# Covering the Acetylase Surface of RimI: A Design Review

## The surface to cover

The target is the ribosomal protein S18 acetylase RimI from Pseudomonadota, and the binder is a 69-residue minibinder. The surface under the binder is a mixed one: exposed strands carrying aromatic, aliphatic and charged side chains, bordered by short helical stretches and loops.

Target sequence: MVTIRQNAFDFSRFTLKNATPDHCDDICKLVNMTYRGKAGWTRETDIISGNRTHIGEITAAMSRPDAQFLVVYRERLLAACIYLAKEQQHAYIGFFSVHPNFQGRGIGKHVLQQAEIIAKQQLQARKIVMFVVSQRHELIAFYQRRGYQRTDRIEEYPLHRGIGTPRVHGLTIEYLEKYIEKLV

Starting binder sequence: QSDDEALADFLFYSYIWSLAFSIGISPELTQRIVPYIRERRDEYRARFRRLSLEQAQARLRELAEEVAR

Modelled complex:
């Protein structure tokens, strides 16, 4: 029995796999729970009301030919999900969520690292881009620790997408980026 | 510059995909609509930024009918 293995979290059981349509309901619930739930990664519900996404958006995203929805299941529980879409030479990350039961154990870092490898090797992207609500300071810090940099691009929260209503004045999104072609 | 355009394109086409699904346009037809819009990117991006959700849905349905012909 390896003592170090008992103290270290076994990330080999958290390998990303392509989602199937059967996973869409679980993905929708996880995203909404972690973004707009009362328990989870951040408490976005203090600044945005309503759902973050709906089943139609998840299904449409999964149907794009240049995109991959990726999931990790532990038994019947969706532990994490992440979405990658390619546009030109960039990969865009969206819907990144880790179930509250698995937060605080480095699973988010592990999942993101796998997605970065996929973006470089399978999508042949030079750069990864994502957006984050500007007021989610801890989430931005998480990405910065993973080598993402803030950009000058700040935009109004996209009210027309039906992804929630701001509770606060002046809500914005920021774009973060990480160049991955230099990971030789 | 070109990076700003790539991001704007990603956001716009993601919006088009989500919008198409919301009004029942099939993925197969949407895969034909997006390239049509890409060829006329500046026109469609400017046009759609100014529309309400309902107006955008109506406009996209009209385009879908044109593309389906």
């Amino acid at each position: 029995m390896v003592t170090i293995r008992q103290n270290a979290f076994d990330f080999s059981r958290f390998t990303l796999k392509n989602a199937t349509p059967d996973h869409c309901d679980d993905i929708c619930k996880l995203v909404n729970m972690t973004y707009r739930g009362k328990a989870g990664w951040t408490r976005e519900t203090d600044i945005i009301s309503g759902n973050r996404t709906h089943i139609g958006e998840i299904t449409a995203a999964m149907s794009r030919p240049d995109a991959q929805f990726l999931v990790v299941y532990r038994e019947r529980l969706l532990a994490a999900c992440i979405y990658l879409a390619k546009e030109q030479q960039h990969a865009y990350i969206g819907f990144f969520s880790v179930h509250p039961n698995f937060q605080g154990r480095g699973i988010g870092k592990h999942v993101l690292q796998q997605a970065e490898i996929i973006a470089k090797q399978q999508l042949q992207a030079r750069k990864i881009v994502m957006f984050v609500v500007s007021q989610r300071h801890e989430l931005i810090a998480f990405y910065q620790r993973r080598g993402y940099q803030r950009t000058d691009r700040i935009e109004e929260y996209p009210l027309h997408r039906g992804i929630g209503t701001p509770r606060v004045h002046g809500l914005t999104i920021e774009y973060l980026e990480k160049y991955i072609e230099k990971l030789v | 510059q070109s990076d700003d355009e790539a991001l704007a394109d990603f956001l716009f086409y993601s919006y088009i995909w989500s919008l198409a699904f919301s009004i029942g346009i099939s993925p197969e037809l949407t895969q034909r609509i997006v390239p049509y819009i890409r060829e006329r990117r500046d026109e469609y991006r400017a046009r759609f930024r100014r529309l309400s959700l309902e107006q955008a849905q109506a406009r996209l349905r009209e385009l879908a009918e044109e593309v389906a012909r």

On the strands, Tyr83, Tyr92, Val129, Phe131 and Tyr175 offer greasy and aromatic area, while Glu87, Lys127 and Glu177 bring charge. Beside them, Gly56, Thr59, Ala60 and Ser63 form a helical rim with little side-chain bulk, and Arg64, Arg153 and Arg161 add positive charge. A binder here has to satisfy both characters at once.

Everything below, poses and outcomes alike, comes from a structure prediction model; none of it is measured, and real binding may differ.

## First and second helices

The model does not settle on a trustworthy placement for the starting design, so its residues have no contacts that can be relied on.

The first mutant is D9S + R38Y. Asp9 sits on the binder's first helix and Arg38 on its second; both swaps replace a charged side chain with a neutral one. The predicted effect is negative, and the starting design stays the working design. The mutant has no dependable placement either, so contacts cannot explain the drop.

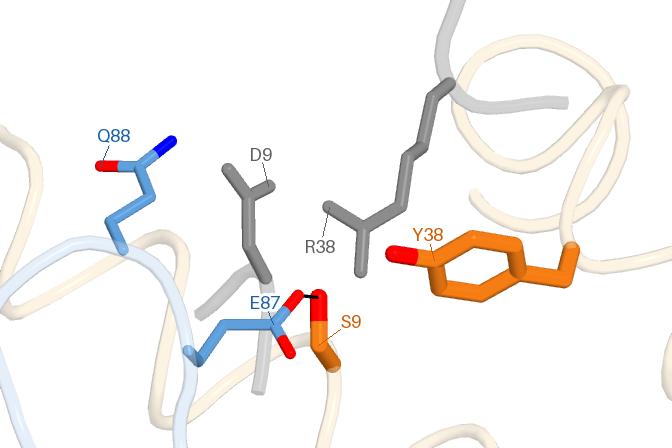
Close-up of D9S and R38Y, with target residues Glu87 and Gln88. In every panel, a dashed line is a polar contact in that particular model; a bond that most other predictions lack is treated as absent in the text.

The next mutant, L11E + F21H, changes two hydrophobic residues of the first helix, one to an acid and one to a smaller, more polar ring. Again the old contacts are unknown. The mutant ranks lower and is set aside. Its placement is equally uncertain; the loss of greasy surface may contribute, but the two swaps cannot be separated.

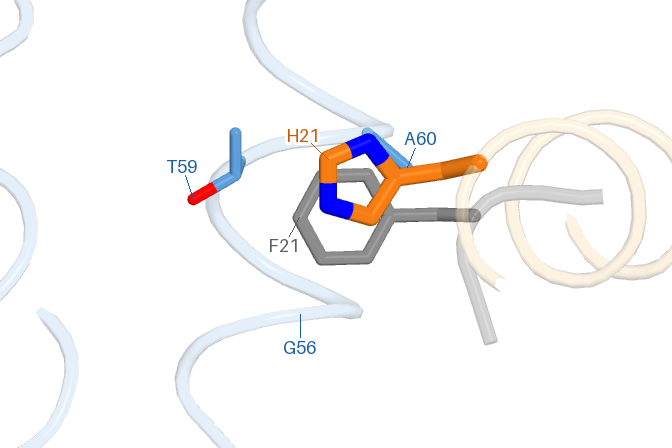
Close-up of F21H, with target residues Gly56, Thr59 and Ala60.

L7Q + Y15I also falls on the first helix. Leu7 becomes a polar amide, and Tyr15 becomes an aliphatic residue without a ring. Neither old side chain has a reliable contact. Predicted affinity is lower, and the working design is unchanged. With no firm pose for the mutant, the cause stays open.

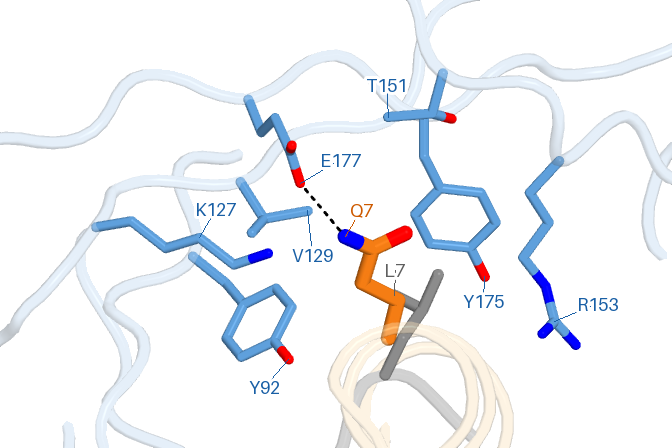
Close-up of L7Q, with target residues Tyr92, Lys127, Val129, Thr151, Arg153, Tyr175 and Glu177.

## The strands from Glu87 to Glu177

A6V + Y36F adds bulk to a small residue on the first helix and removes a hydroxyl on the second. Both start without defined contacts. This mutant ranks higher and becomes the working design. Val6 now packs against the target's Glu87, Gln88 and His90, while Phe36 makes no lasting contact with the target. The larger aliphatic side chain plausibly helps at position 6, though the paired swap leaves its share unproven.

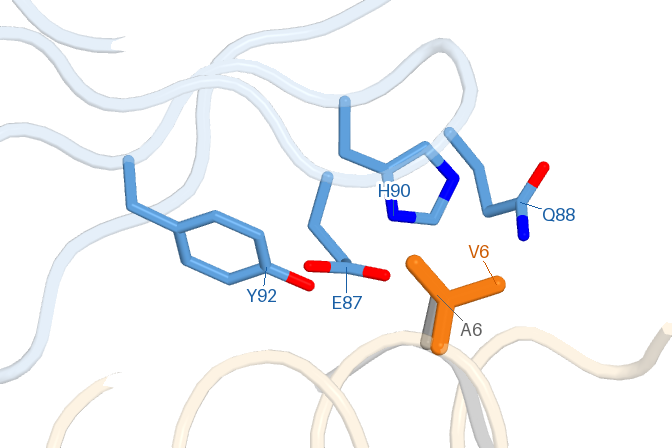
Close-up of A6V, with target residues Glu87, Gln88, His90 and Tyr92.

D3T + L7V + S18F changes three points along the first helix. Asp3 packs against His90 and forms a salt bridge with Lys127, but its charge also lies near the like charge of Glu177. Leu7 packs against Tyr92, Arg153 and Tyr175, and its backbone hydrogen-bonds to Tyr92. Ser18 only grazes Ala60.

The modelled interface improves, and the mutant is carried forward. The binder shifts on the target. Thr3 hydrogen-bonds to both Lys127 and Glu177 and packs against Val129 and Thr151; Val7 reaches Val129, Met130, Phe131 and Tyr175; Phe18 covers His54, Gly56 and Ala60. Asp4 also gains packing on Arg153 and Tyr175, while Gln1 loses a hydrogen bond to Gln88. A neutral residue at position 3 probably sits more easily beside Glu177, but the gain belongs to the three swaps together.

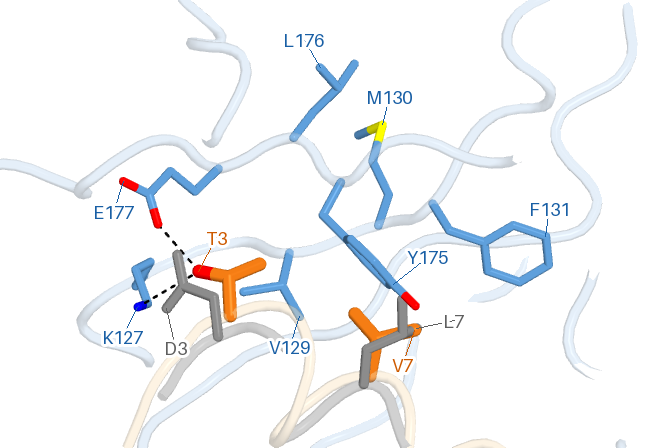
Close-up of D3T and L7V, with the old binder laid onto the new pose and target residues Lys127, Val129, Met130, Phe131, Tyr175, Leu176 and Glu177.

## The helical rim around Ala60

In F21Y + R49N, Phe21 lies near the end of the first helix, packed on Thr59 and Ala60. Arg49, on the third helix, makes only slight contact with Arg161 and Gly162. The mutant ranks higher and becomes the working design. Tyr21 keeps its two neighbours and adds Gly56, Trp17 gains packing on Ser63, and Asn49 has no lasting target contact. Tyrosine retains the aromatic ring, which fits the preserved packing; removing a positive charge near Arg161 may also help.

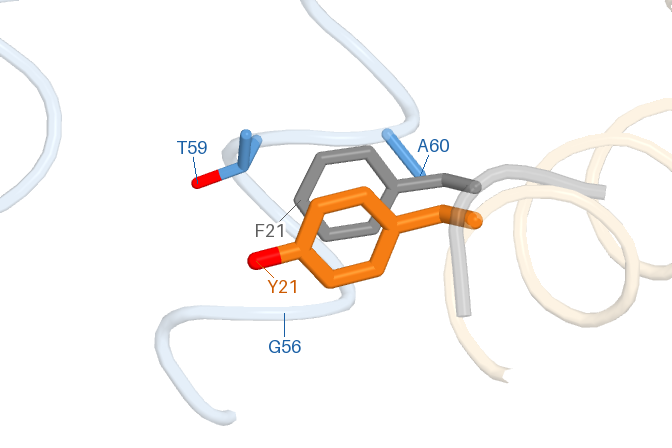
Close-up of F21Y, with target residues Gly56, Thr59 and Ala60.

D4M + W17N touches both ends of this helix's footprint. Asp4 packs on Arg153 and Tyr175 and pairs its charge with Arg153, despite lying near the acidic Glu155. Trp17 packs on Ser63, Arg64 and Pro65.

The swaps are predicted to be severely damaging, so the working design stands. Met4 still packs on Arg153 and Tyr175 but has no charge to pair. Asn17 makes only light contact with His54, Gly56, Glu57 and Ala60. The pose shifts: Ser14 trades its hydrogen bond to Arg64 for one to Glu57, and Phe18 and Tyr21 both leave Gly56. Losing the broad tryptophan ring and the salt bridge likely hurts, in unknown proportion.

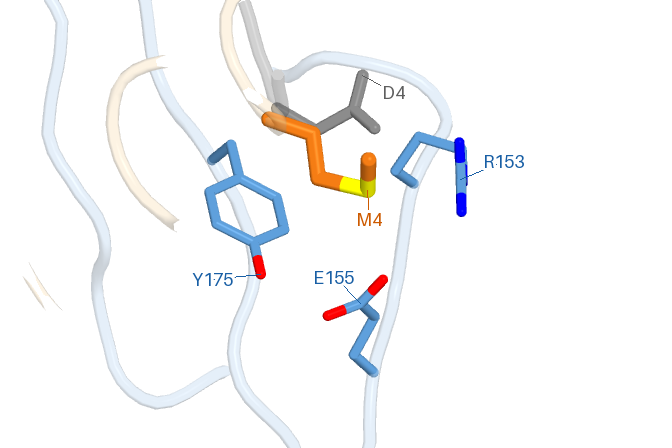
Close-up of D4M, with target residues Arg153, Glu155 and Tyr175.

## The helix start and its middle

Q1E + F12P pairs a swap at the binder's first residue with one inside the first helix. Gln1 lightly touches Gln88 and Lys127; Phe12 has no lasting contact with the target. The mutant ranks far lower and is dropped. No reliable placement remains. Proline is a poor fit within a helix, so F12P may disturb the binder itself, although Q1E is not tested separately.

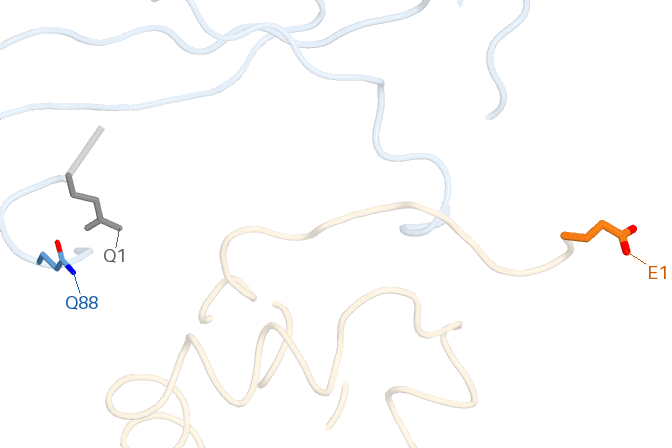
Close-up of Q1E, with the mutant laid onto the earlier design's pose and target residue Gln88.

F12S + S14A + R38E returns to that helix and to the second. Phe12 still lacks a target contact, Ser14 hydrogen-bonds to Arg64, and Arg38 forms a salt bridge with Glu87 while lying near the like charge of Arg64. Predicted affinity is much lower, and the working design is kept. The mutant has no trustworthy pose. R38E would place an acid where a base had faced Glu87, a likely penalty, but any of the three swaps could contribute.

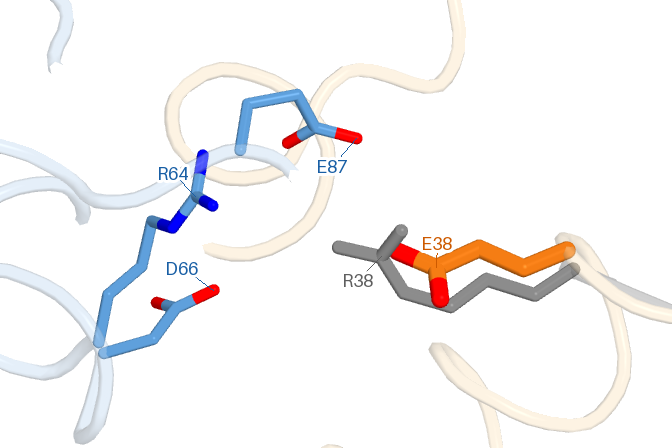
Close-up of R38E, with the mutant laid onto the earlier design's pose and target residues Arg64, Asp66 and Glu87.

## From Lys127 to the rim

T3N + F18T shortens an aromatic side chain on the rim and places an amide near the strands. Thr3 hydrogen-bonds to Lys127 and Glu177 and packs on Val129 and Thr151; Phe18 packs on His54 and Gly56.

The modelled interface deteriorates sharply, and the mutant is rejected. Asn3 keeps both hydrogen bonds but packs on Lys127 instead of Val129 and Thr151. Thr18 touches only Glu57. Hydrogen bonds at position 3 are evidently not sufficient here; the lost packing at both sites is the likelier problem.

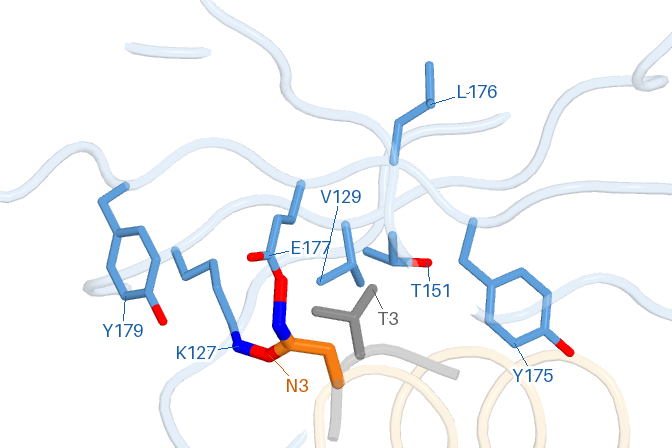
Close-up of T3N, with target residues Lys127, Val129, Thr151, Tyr175, Leu176, Glu177 and Tyr179.

L11P + R38K affects Leu11, which packs on Phe131, and Arg38, which holds its salt bridge with Glu87. The predicted effect is strongly negative, leaving the working design in place. Pro11 still meets Phe131 and gains a backbone hydrogen bond to Arg161, and Lys38 keeps the salt bridge. Yet the pose shifts, and Thr3 loses Val129, Thr151 and its hydrogen bond to Glu177. Proline's poor fit in a helix may explain this better than the lysine, which preserves the charge.

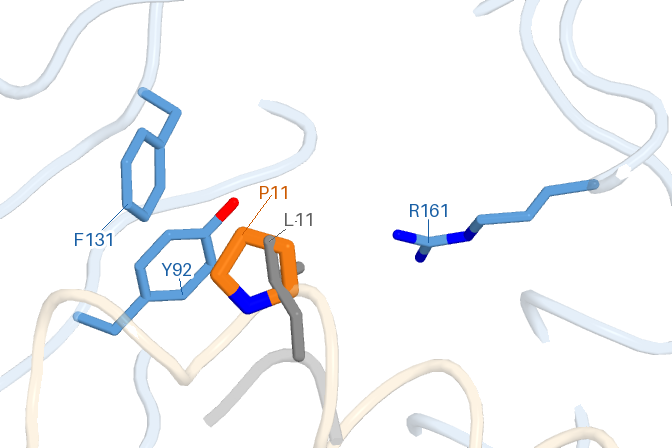
Close-up of L11P, with target residues Tyr92, Phe131 and Arg161.

F18S + Y21P changes both aromatic residues on the rim. Phe18 packs on His54 and Gly56, Tyr21 on Gly56, Thr59 and Ala60. The mutant ranks far lower, so neither swap is adopted. Ser18 only brushes Glu57 and Ala60, and Pro21 has no lasting contact. Asp9 moves out of range of Glu87's like charge, but that relief does not rescue the design. The missing aromatic cover is a plausible cause.

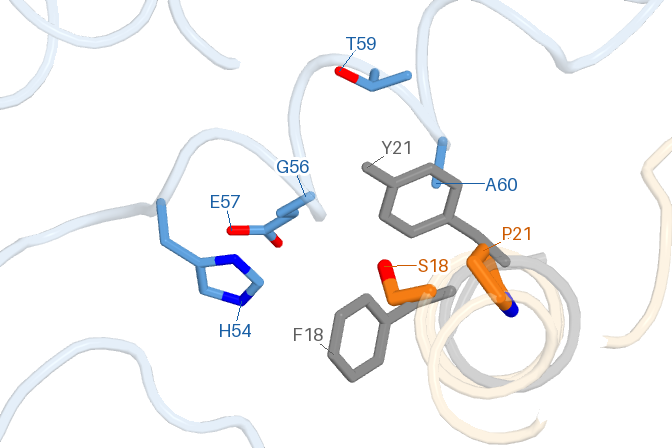
Close-up of F18S and Y21P, with target residues His54, Gly56, Glu57, Thr59 and Ala60.

## Arg64, Tyr83 and Tyr92

F10V + L11M + S22Q alters the middle of the first helix and a residue near its end. Phe10 packs on Arg64, Tyr83, Ala85 and Tyr92; Leu11 packs on Phe131; Ser22 has no lasting target contact.

The swaps are predicted to be tolerated, with the outcome about level, and the working design is retained. Val10 keeps Tyr92 and meets Glu87 but gives up the other three. Met11 holds Phe131 and adds packing and a backbone hydrogen bond to Arg161. Gln22 remains without a lasting contact. Gains and losses may offset one another.

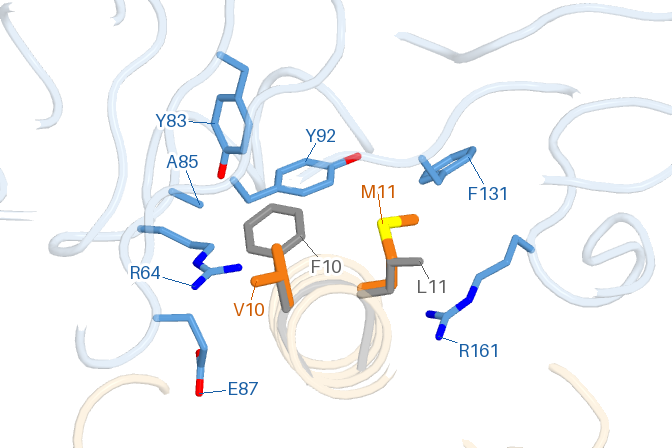
Close-up of F10V and L11M, with target residues Arg64, Tyr83, Ala85, Glu87, Tyr92, Phe131 and Arg161.

F10A + S14N starts from the same Phe10 contacts, with Ser14 hydrogen-bonded to Arg64. The combination is predicted to be advantageous and becomes the working design. Ala10 packs on Glu87 and Tyr92, and its backbone hydrogen-bonds to Arg64. Asn14 keeps the Arg64 hydrogen bond, adds one to Tyr83 and packs on that ring. The smaller residue at position 10 may leave room for the polar contacts at 14, but neither swap is tested alone.

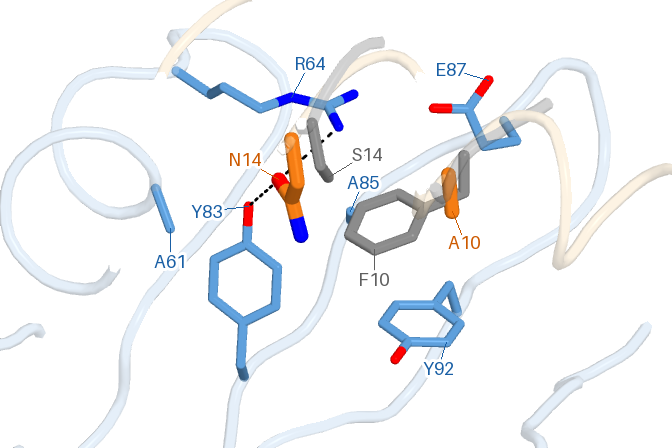
Close-up of F10A and S14N, with target residues Ala61, Arg64, Tyr83, Ala85, Glu87 and Tyr92.

## The two ends of the first helix

T3Y + Y21T puts an aromatic ring near Lys127 and removes one from the rim. Thr3 hydrogen-bonds to Lys127 and Glu177 and packs on Val129, Thr151 and Glu177; Tyr21 packs on Gly56, Thr59 and Ala60. The mutant ranks far lower and is not carried forward. Its placement is no longer dependable. Tyrosine may be too bulky at position 3, and threonine lacks the ring at 21, but the loss cannot be divided between them.

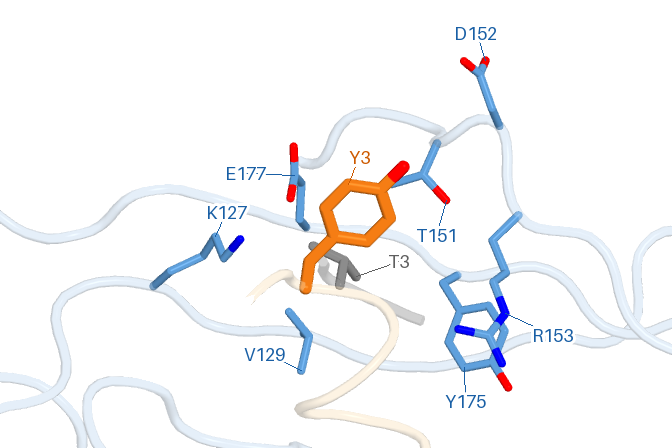
Close-up of T3Y, with target residues Lys127, Val129, Thr151, Asp152, Arg153, Tyr175 and Glu177.

The best design overall is therefore the F10A + S14N mutant, with the earlier accepted swaps retained. It ranks far higher than the starting design, and the model now places it with confidence.

Final binder sequence: QSTDEVVADALFYNYIWFLAYSIGISPELTQRIVPFIRERRDEYRARFNRLSLEQAQARLRELAEEVAR

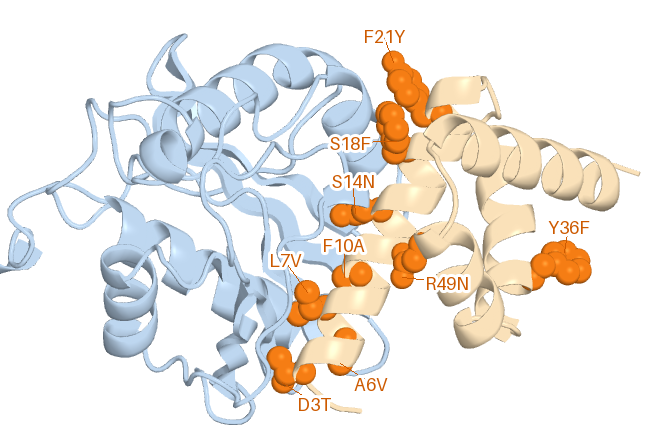
The whole final complex, with the target in pale blue, the binder in pale orange and the side chains that differ from the start as orange spheres.

## What this surface asks of a binder

The predictions favor a first helix that changes character along its length. Near Lys127 and Glu177, position 3 suits a compact, neutral residue that can both hydrogen-bond and pack: threonine does, whereas asparagine and tyrosine appear only in losing combinations. Asp4 is worth keeping for its salt bridge with Arg153. Valines at 6 and 7 suit the strand surface, and Leu11 covers Phe131; methionine there is tolerated in combination, while glutamate and proline accompany losses.

In the middle, small Ala10 beside Asn14 is the favored pairing by Arg64 and Tyr83. On the rim, the predictions favor aromatic residues: Trp17, Phe18 and Tyr21. Small or polar replacements at these positions accompany large losses, though always alongside another swap. On the second helix, Arg38 supplies a positive charge to Glu87 and Asp66; tyrosine, glutamate and lysine all come with losses there, but lysine keeps the Glu87 salt bridge and may not be to blame.

Avoid proline within the first helix, and treat Phe12 with caution even though it has no lasting target contact: both mutants that replace it do far worse. Asp9 remains an open question, since it lies near Glu87's like charge, yet its only replacement was tried with R38Y before a reliable pose existed.